Scientist: The target is large ribosomal subunit protein eL20 from Staphylothermus marinus: MSEIKIYRVEGVMLLSHDRFPVWQKFTKEVRALNKEQAIEYVYSVLGSNHKLRRKHIRITKIEEITLSEVRDRRIVALARLERFVKL

The starting minibinder is: HESKEEARAKIVAESRAEIEANEMSEAVFDRLLDRRNARAKSFGERYGPSSDDQEELLLAIMDIYFAKAQ

Computed backbone of the complex, before any changes:
Amino acid sequence: MSEIKIYRVEGVMLLSHDRFPVWQKFTKEVRALNKEQAIEYVYSVLGSNHKLRRKHIRITKIEEITLSEVRDRRIVALARLERFVKL
Amino acid sequence: HESKEEARAKIVAESRAEIEANEMSEAVFDRLLDRRNARAKSFGERYGPSSDDQEELLLAIMDIYFAKAQ
């Protein structure tokens, strides 16, 4: 059984702001089984939230991180709940 | 008198030269990112507000970066 990991995915997304598109940096922390799954999640979320296609998203860095390195409080909270429930 | 096409090609060539001349690091990427955005904005201000033309320019420059970073 594969273990769920935490990935930090960084990159740039091309946003249209009032007729002047700009590359804007993003950082997402993702619970996923592997890098490929984390990448697909990021494409899906950014595409849904910002109406972006894959060509508008460039991932520059992806790394597995530990719980102590996580900045997103939702992920920290979920990991803590998993420990309390896990038998 | 520079045409729109000549101006676009010049910006792409200048961006390529900068990317190829630099070792890629996070600091260099961030600096070049800001320059890319500024060049596209200046292009749009001079040749019209078409976001499609500016988007194509920004995509072309980003592709050069990723070819280098391989």

None of these binders has been made or tested, so all structures and binding effects are predictions.

What happens with the binder mutations S51K, E55M, Y65L and F66M, all in helix 3?

Colleague: The starting binder has no reliable pose from which to read contacts. With these mutations the modelled interface improves greatly, and the mutant becomes the parent for subsequent changes. K51 hydrogen-bonds to the backbone of target S16 and D18, M55 rests against target L14, P21 and H56, and M66 meets target R58 and T60. L65 makes no lasting contact. Since all four change together, none can take the credit alone.

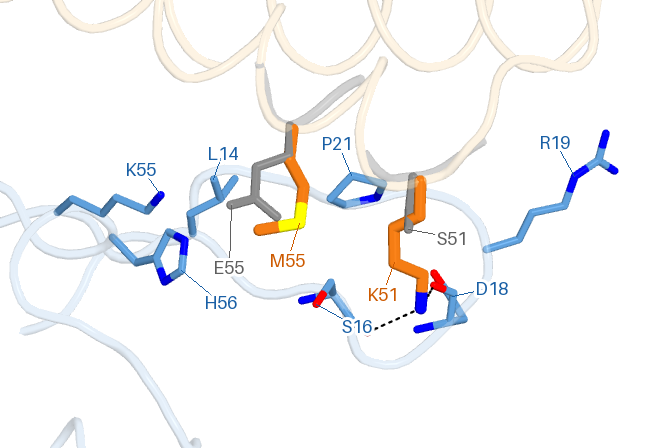
E55M and S51K near target L14, S16, D18, P21 and H56, with old side chains gray, new ones orange and target residues blue. Each close-up shows one of several predicted models, with close polar atoms joined by dashes; the text follows the consensus of the predictions, so the two can differ.

Scientist: What about reverting with K51S and M55E while adding L58N and L59K?

Colleague: Besides the contacts just described, this replaces two helix 3 leucines that lie against target L14 and W23, with L58 also reaching P21. The calculation strongly disfavors it and gives no dependable pose. Polar side chains probably cover that hydrophobic patch poorly, and losing the lysine's hydrogen bonds may add to the cost.

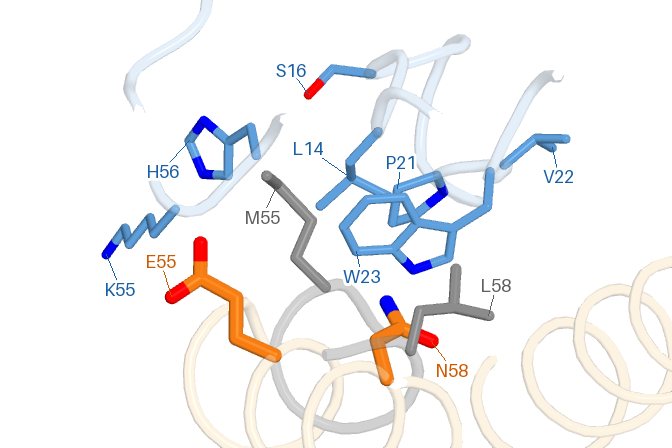
L58N and M55E beside target L14, S16, P21, W23 and H56.

Scientist: How do L33D and K51A fare?

Colleague: L33, in helix 2, touches target W23, while K51 holds the target loop at S16 and D18. Predicted affinity is far lower, and the binder's placement becomes uncertain. Aspartate is a poor partner for an aromatic surface, and alanine's side chain cannot donate hydrogen bonds, so either could be responsible.

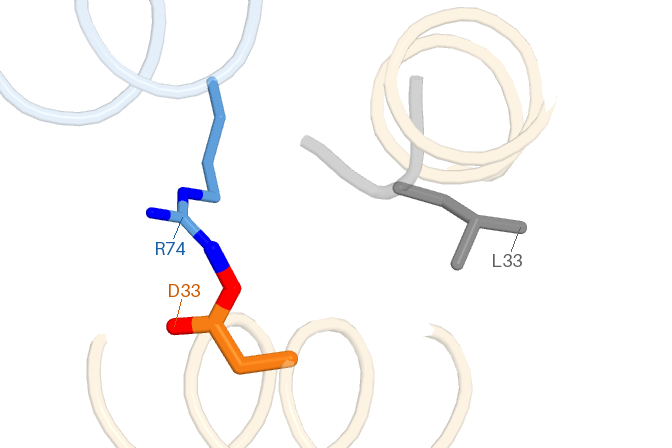
L33D with target R74, the parent overlaid on the mutant's pose.

Scientist: And K41L with M62W?

Colleague: K41 in helix 2 leans on target F20, and M62 in helix 3 sits among target V12, W23 and R58. The pair is predicted to be very harmful, leaving no trustworthy pose. A rigid tryptophan may not fit where flexible methionine does, though its effect is not separated from that of K41L.

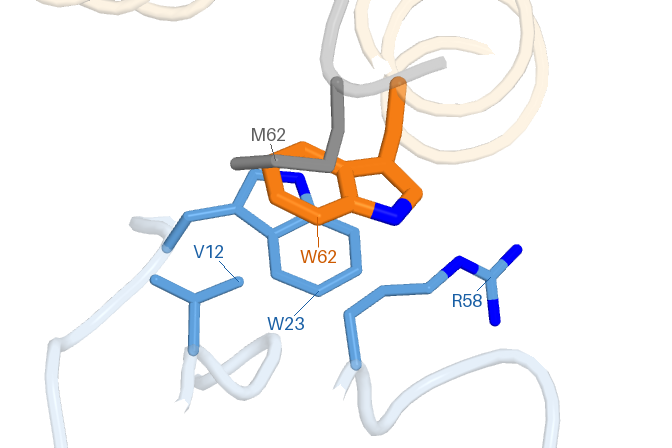
M62W with target V12, W23 and R58.

Scientist: What do P49A and Q54M do?

Colleague: P49, in the loop before helix 3, has no steady contact, and Q54 in that helix touches target P21. This mutant is strongly favored by the calculation and becomes the parent. M54 spans target F20 and P21, while A49 only grazes target R19. Binder K51 also gains contact with target R19, and M55 with target S16. Methionine plausibly suits the two nonpolar rings, and removing proline may let the binder's loop settle differently.

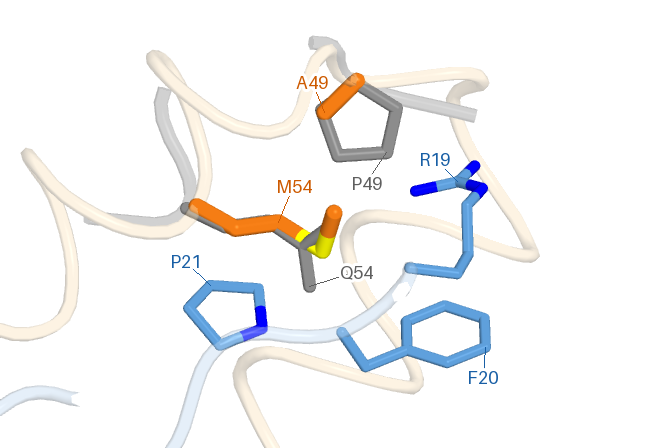
Q54M and P49A near target R19, F20 and P21.

Scientist: Suppose the mutations are N37V, E45W, A49E and M55H?

Colleague: In helix 2, N37 hydrogen-bonds to the backbone of target W23, and E45 touches target F20. A49 is near target R19, and M55 covers target L14, S16, P21 and H56. The modelled interface deteriorates sharply, with no clear pose remaining. Valine cannot make asparagine's side-chain hydrogen bond, which is one possible cause among several.

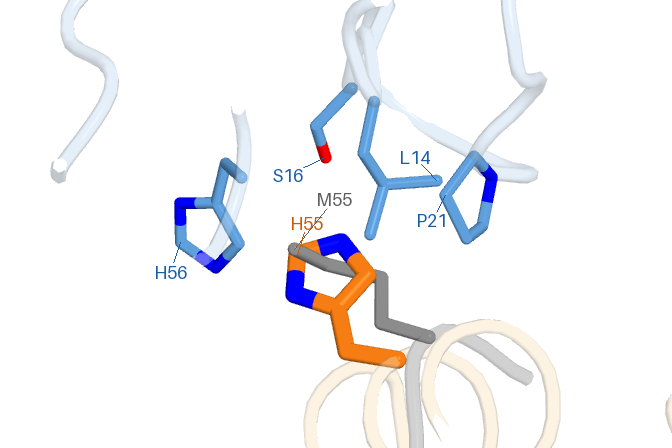
M55H among target L14, S16, P21 and H56.

Scientist: What about R46E and L59I?

Colleague: R46 in helix 2 has no regular partner on the target, and L59 touches target L14 and W23. Predicted affinity is slightly higher, so both mutations carry forward. E46 also lacks a partner, I59 keeps only L14, and binder N37 loses its packing against W23. These contacts do not explain the small gain.

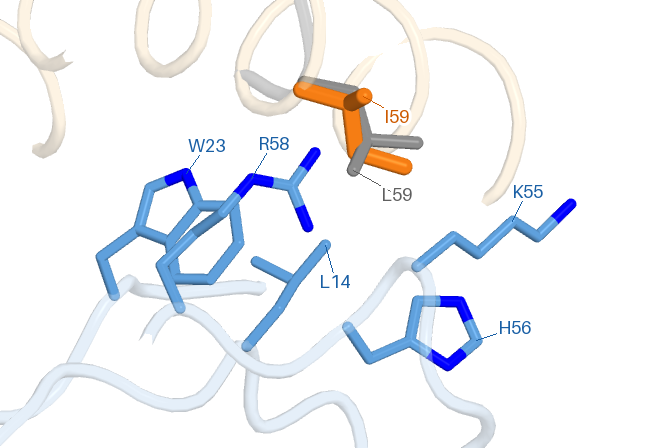
L59I near target L14, W23 and K55.

Scientist: And restoring the loop proline alone, A49P?

Colleague: In this parent, A49 has no persistent target contact. The reversion is predicted to be very harmful, and the binder cannot be placed reliably. Proline restricts the backbone, so I infer that the loop's shape matters for positioning nearby binder residues such as K51 and M54.

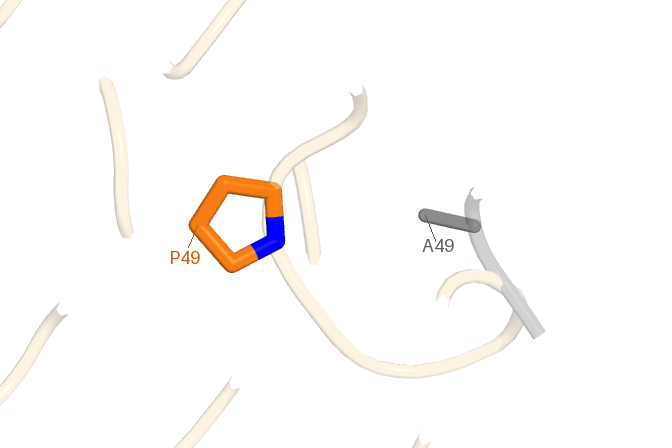
A49P with the parent overlaid on the mutant's pose and no target residue close enough to show.

Scientist: How about D30Q, G44W, M54W and M66N?

Colleague: In helix 2, D30 forms a salt bridge with target K25, and G44 brushes target R19. M54 covers target F20 and P21, and M66 target R58 and T60. The calculation heavily disfavors the set and finds no convincing pose. A lost charge pair, two bulky additions and reduced nonpolar contact could each contribute.

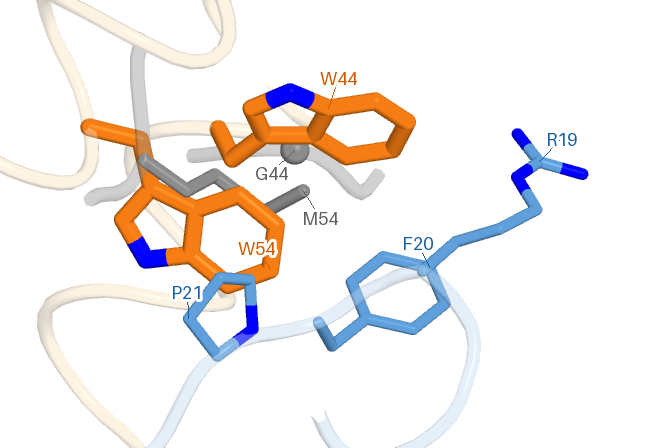
M54W and G44W beside target R19, F20 and P21.

Scientist: What if M54W comes with M55N, L58M and M62V?

Colleague: These positions line helix 3, together covering target V12, L14, S16, F20, P21 and W23. Predicted affinity is much lower, although a pose survives. W54 adds target R19 and M58 adds target V22, but N55 retains only L14 and V62 only W23. Binder K51 also loses its hydrogen bond to target S16. The shorter side chains may leave gaps that contacts elsewhere cannot offset.

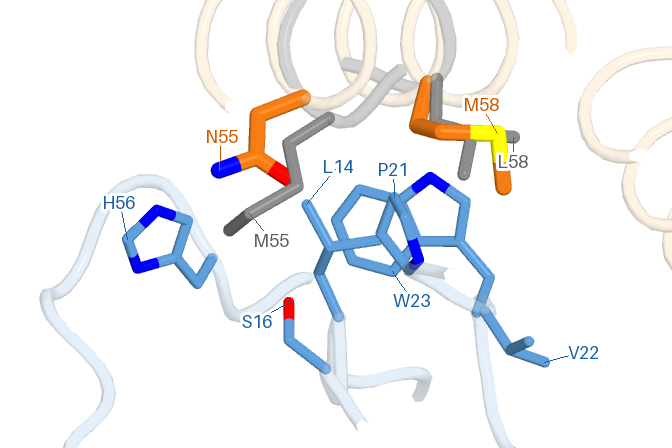
L58M and M55N with target L14, S16, P21, V22 and W23.

Scientist: What comes of N22Q and L33R?

Colleague: N22 sits in a binder loop without stable target contact, whereas L33 lies against target V12 and W23. The modelled interface deteriorates badly, and the pose is unresolved. A charge on that nonpolar patch is the likelier cause, consistent with the mutant containing L33D.

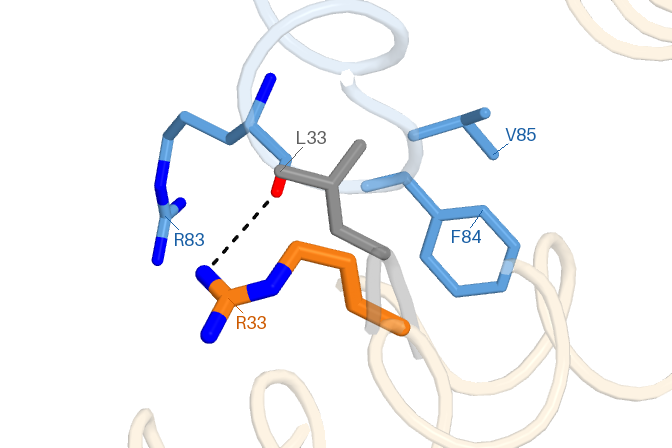
L33R with target R83, F84 and V85, the parent overlaid on the mutant's pose.

Scientist: And I61M by itself?

Colleague: I61 is in helix 3 but makes no sustained target contact. The mutation is predicted to be slightly helpful and joins the parent. M61 makes none either, though binder N37 regains its packing against target W23. The effect is presumably indirect, perhaps through how the helices sit together.

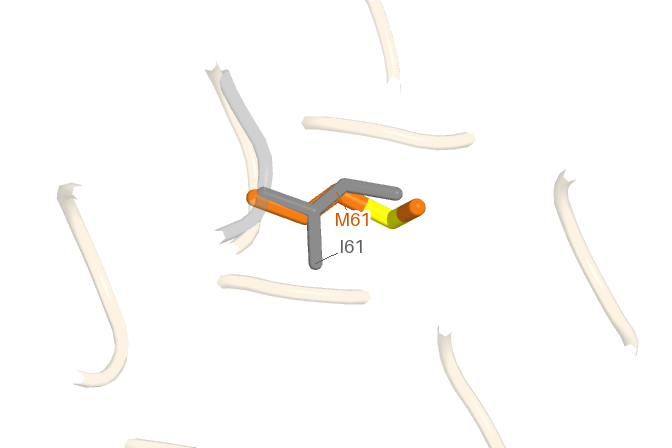
I61M, with no target residue near enough to draw.

Scientist: What about K41T and E56W?

Colleague: K41 touches target F20, and E56 in helix 3 just reaches target K55. The pair is predicted to be harmless but no better, so the parent stays. T41 still meets F20, W56 finds no steady partner, and binder K51 loses contact with target R19. Position 41 apparently does not need a positive charge.

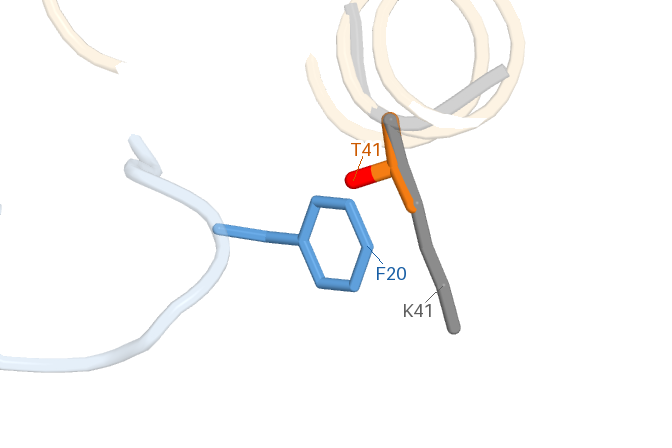
K41T beside target F20.

Scientist: How does L33R fare alongside E45L?

Colleague: L33 now contacts target V12, W23 and K25, and E45 rests on target F20. Predicted affinity falls steeply, with no credible pose. Both mutants containing R33 behave this way, which points toward the arginine, although neither isolates it.

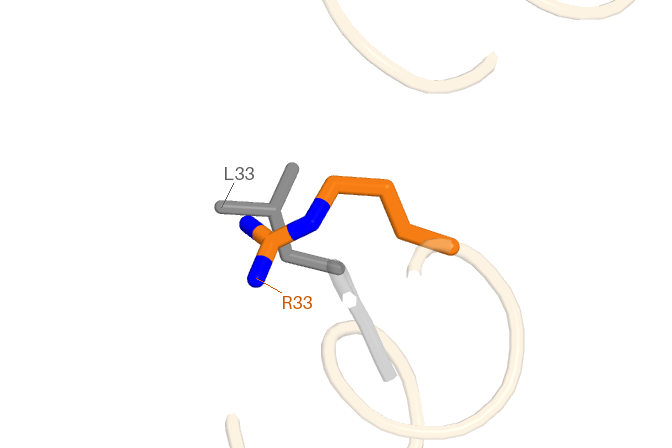
L33R with the parent overlaid on the mutant's pose and no target residue within drawing range.

Scientist: And E45L with S25T, M55E and M66F?

Colleague: Binder loop residue S25 has no steady contact. On the target, E45 meets F20, M55 meets L14, S16, P21 and H56, and M66 meets R58 and T60. The calculation shows little preference, and the parent is kept. L45 still touches F20, E55 keeps L14 and P21 while hydrogen-bonding to S16, and F66 adds target I59. Binder F29, L33 and N37 each lose some packing, so gains and losses may cancel. The tolerance of E45L here further implicates L33R in the previous mutant.

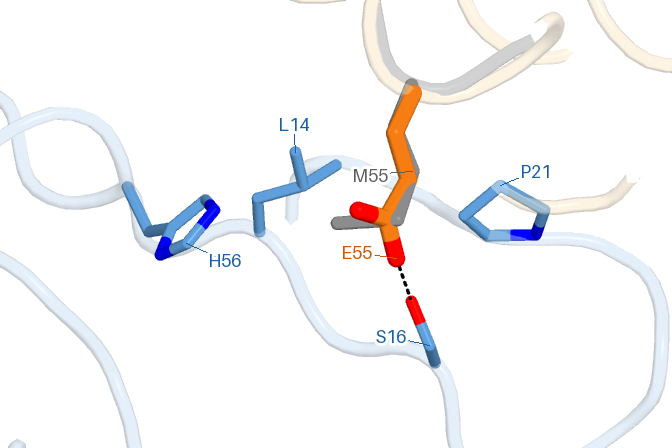
M55E among target L14, S16, P21 and H56.

Scientist: What does M54V do alone?

Colleague: M54 bridges target F20 and P21. Valine is disfavored by the calculation. It reaches only P21, while binder K51 loses its hydrogen bond to target S16 and M55 loses contact with that serine. The short, branched side chain probably lacks the reach to support this stretch of the interface.

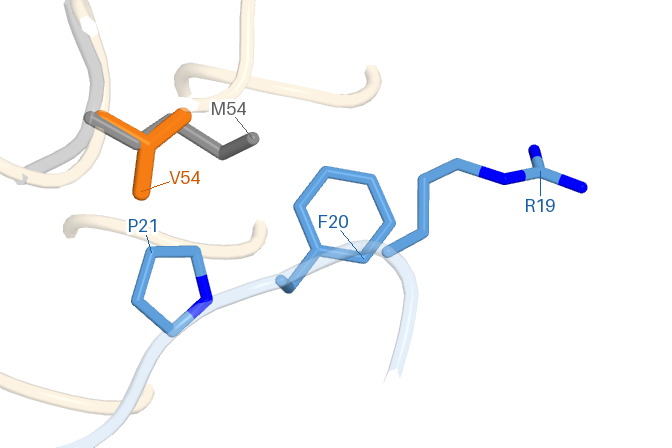
M54V near target R19, F20 and P21.

Scientist: What about E45L with the reversion E46R?

Colleague: E45 lies against target F20, and E46 has no lasting contact. Predicted affinity is essentially unchanged, so neither is adopted. L45 keeps F20 and R46 has no target partner, while binder N37 loses packing against target W23. The F20 contact seems to need only a side chain's nonpolar portion, which both glutamate and leucine supply.

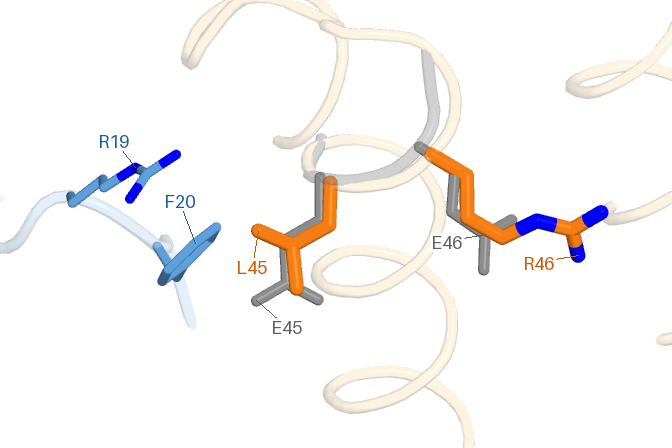
E45L and E46R with target R19 and F20.

Scientist: How do N37Q, K51S, M54I and M55E work together?

Colleague: N37 hydrogen-bonds to the target backbone at W23, and K51 at S16 and D18, while the methionines cover target L14, S16, F20, P21 and H56. The modelled interface deteriorates. Q37 preserves its hydrogen bond, I54 retains F20 and P21, and E55 hydrogen-bonds to H56, but S51 merely skims target R19 and P21. Losing the lysine's backbone bonds is a plausible cause, though helix 2 also sheds some packing.

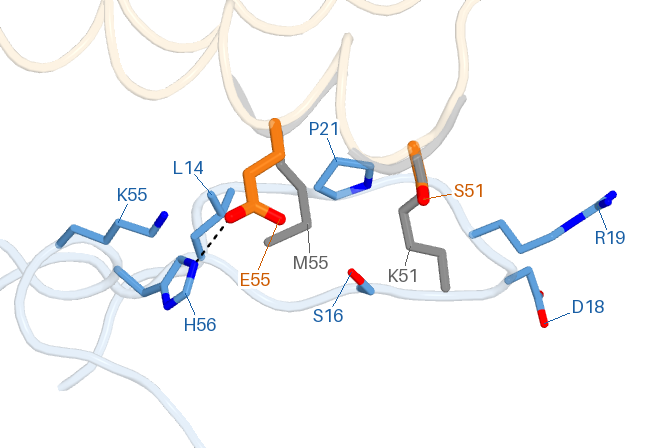
M55E and K51S near target S16, D18, R19, P21 and H56.

Scientist: And M55E with I59M?

Colleague: M55 touches target L14, S16, P21 and H56, and I59 touches L14. The combination is predicted to be neutral, and the parent stands. E55 keeps L14 and P21 and hydrogen-bonds to S16, while M59 reaches target K55 as well as L14. Glutamate again seems able to trade some packing for a polar bond.

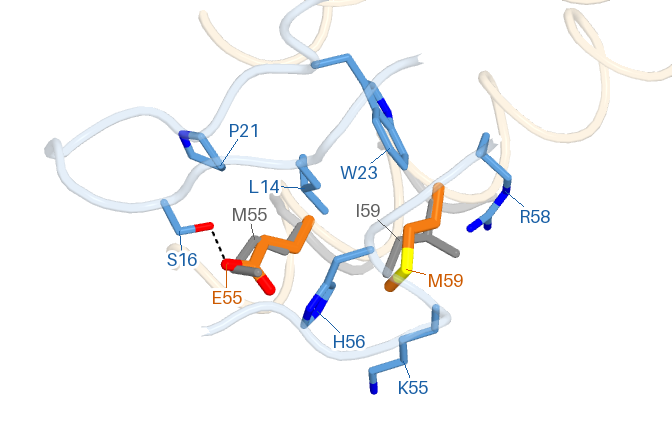
M55E and I59M beside target L14, S16, P21 and K55.

Scientist: Which design comes out best overall?

Colleague: It is the parent carrying R46E, P49A, S51K, Q54M, E55M, L59I, I61M, Y65L and F66M. The calculation favors it far above the start and models its interface with confidence. Its sequence is: HESKEEARAKIVAESRAEIEANEMSEAVFDRLLDRRNARAKSFGEEYGASKDDMMELLIAMMDILMAKAQ

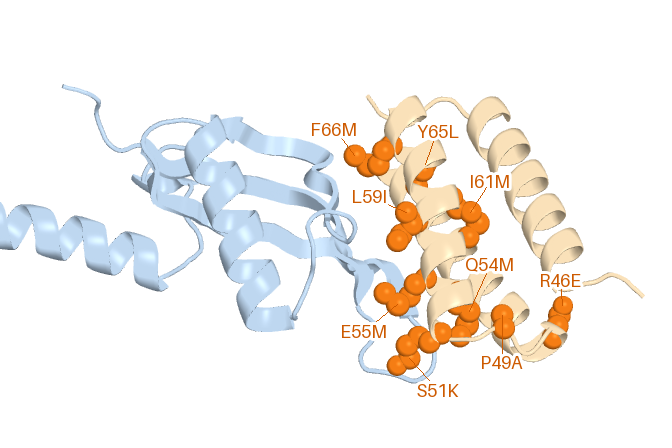
The whole final complex, with the target pale blue, the binder pale orange and side chains that differ from the start as orange spheres.

Scientist: So what does this target want from a binder?

Colleague: The predictions favor a nonpolar face over target V12, L14, P21 and W23, supplied by binder F29, L33, L58, I59 and M62. At binder position 54, methionine reaches both target F20 and P21 and does better than valine. Around that face, the best model uses hydrogen-bond donors against the target backbone: binder K51 to S16 and D18, and N37 to W23. Binder D30 and D63 form salt bridges with target K25 and R58, respectively, and M66 covers target R58 and T60.

Binder positions 41, 45 and 55 look more permissive, accepting threonine, leucine and glutamate in the combinations modelled. The clearest things to avoid are proline at 49 and valine at 54. With less certainty, because those mutations come in groups, the predictions also argue against charge at 33, short side chains at 51, polar ones at 58 and 59, and tryptophan at 54 or 62.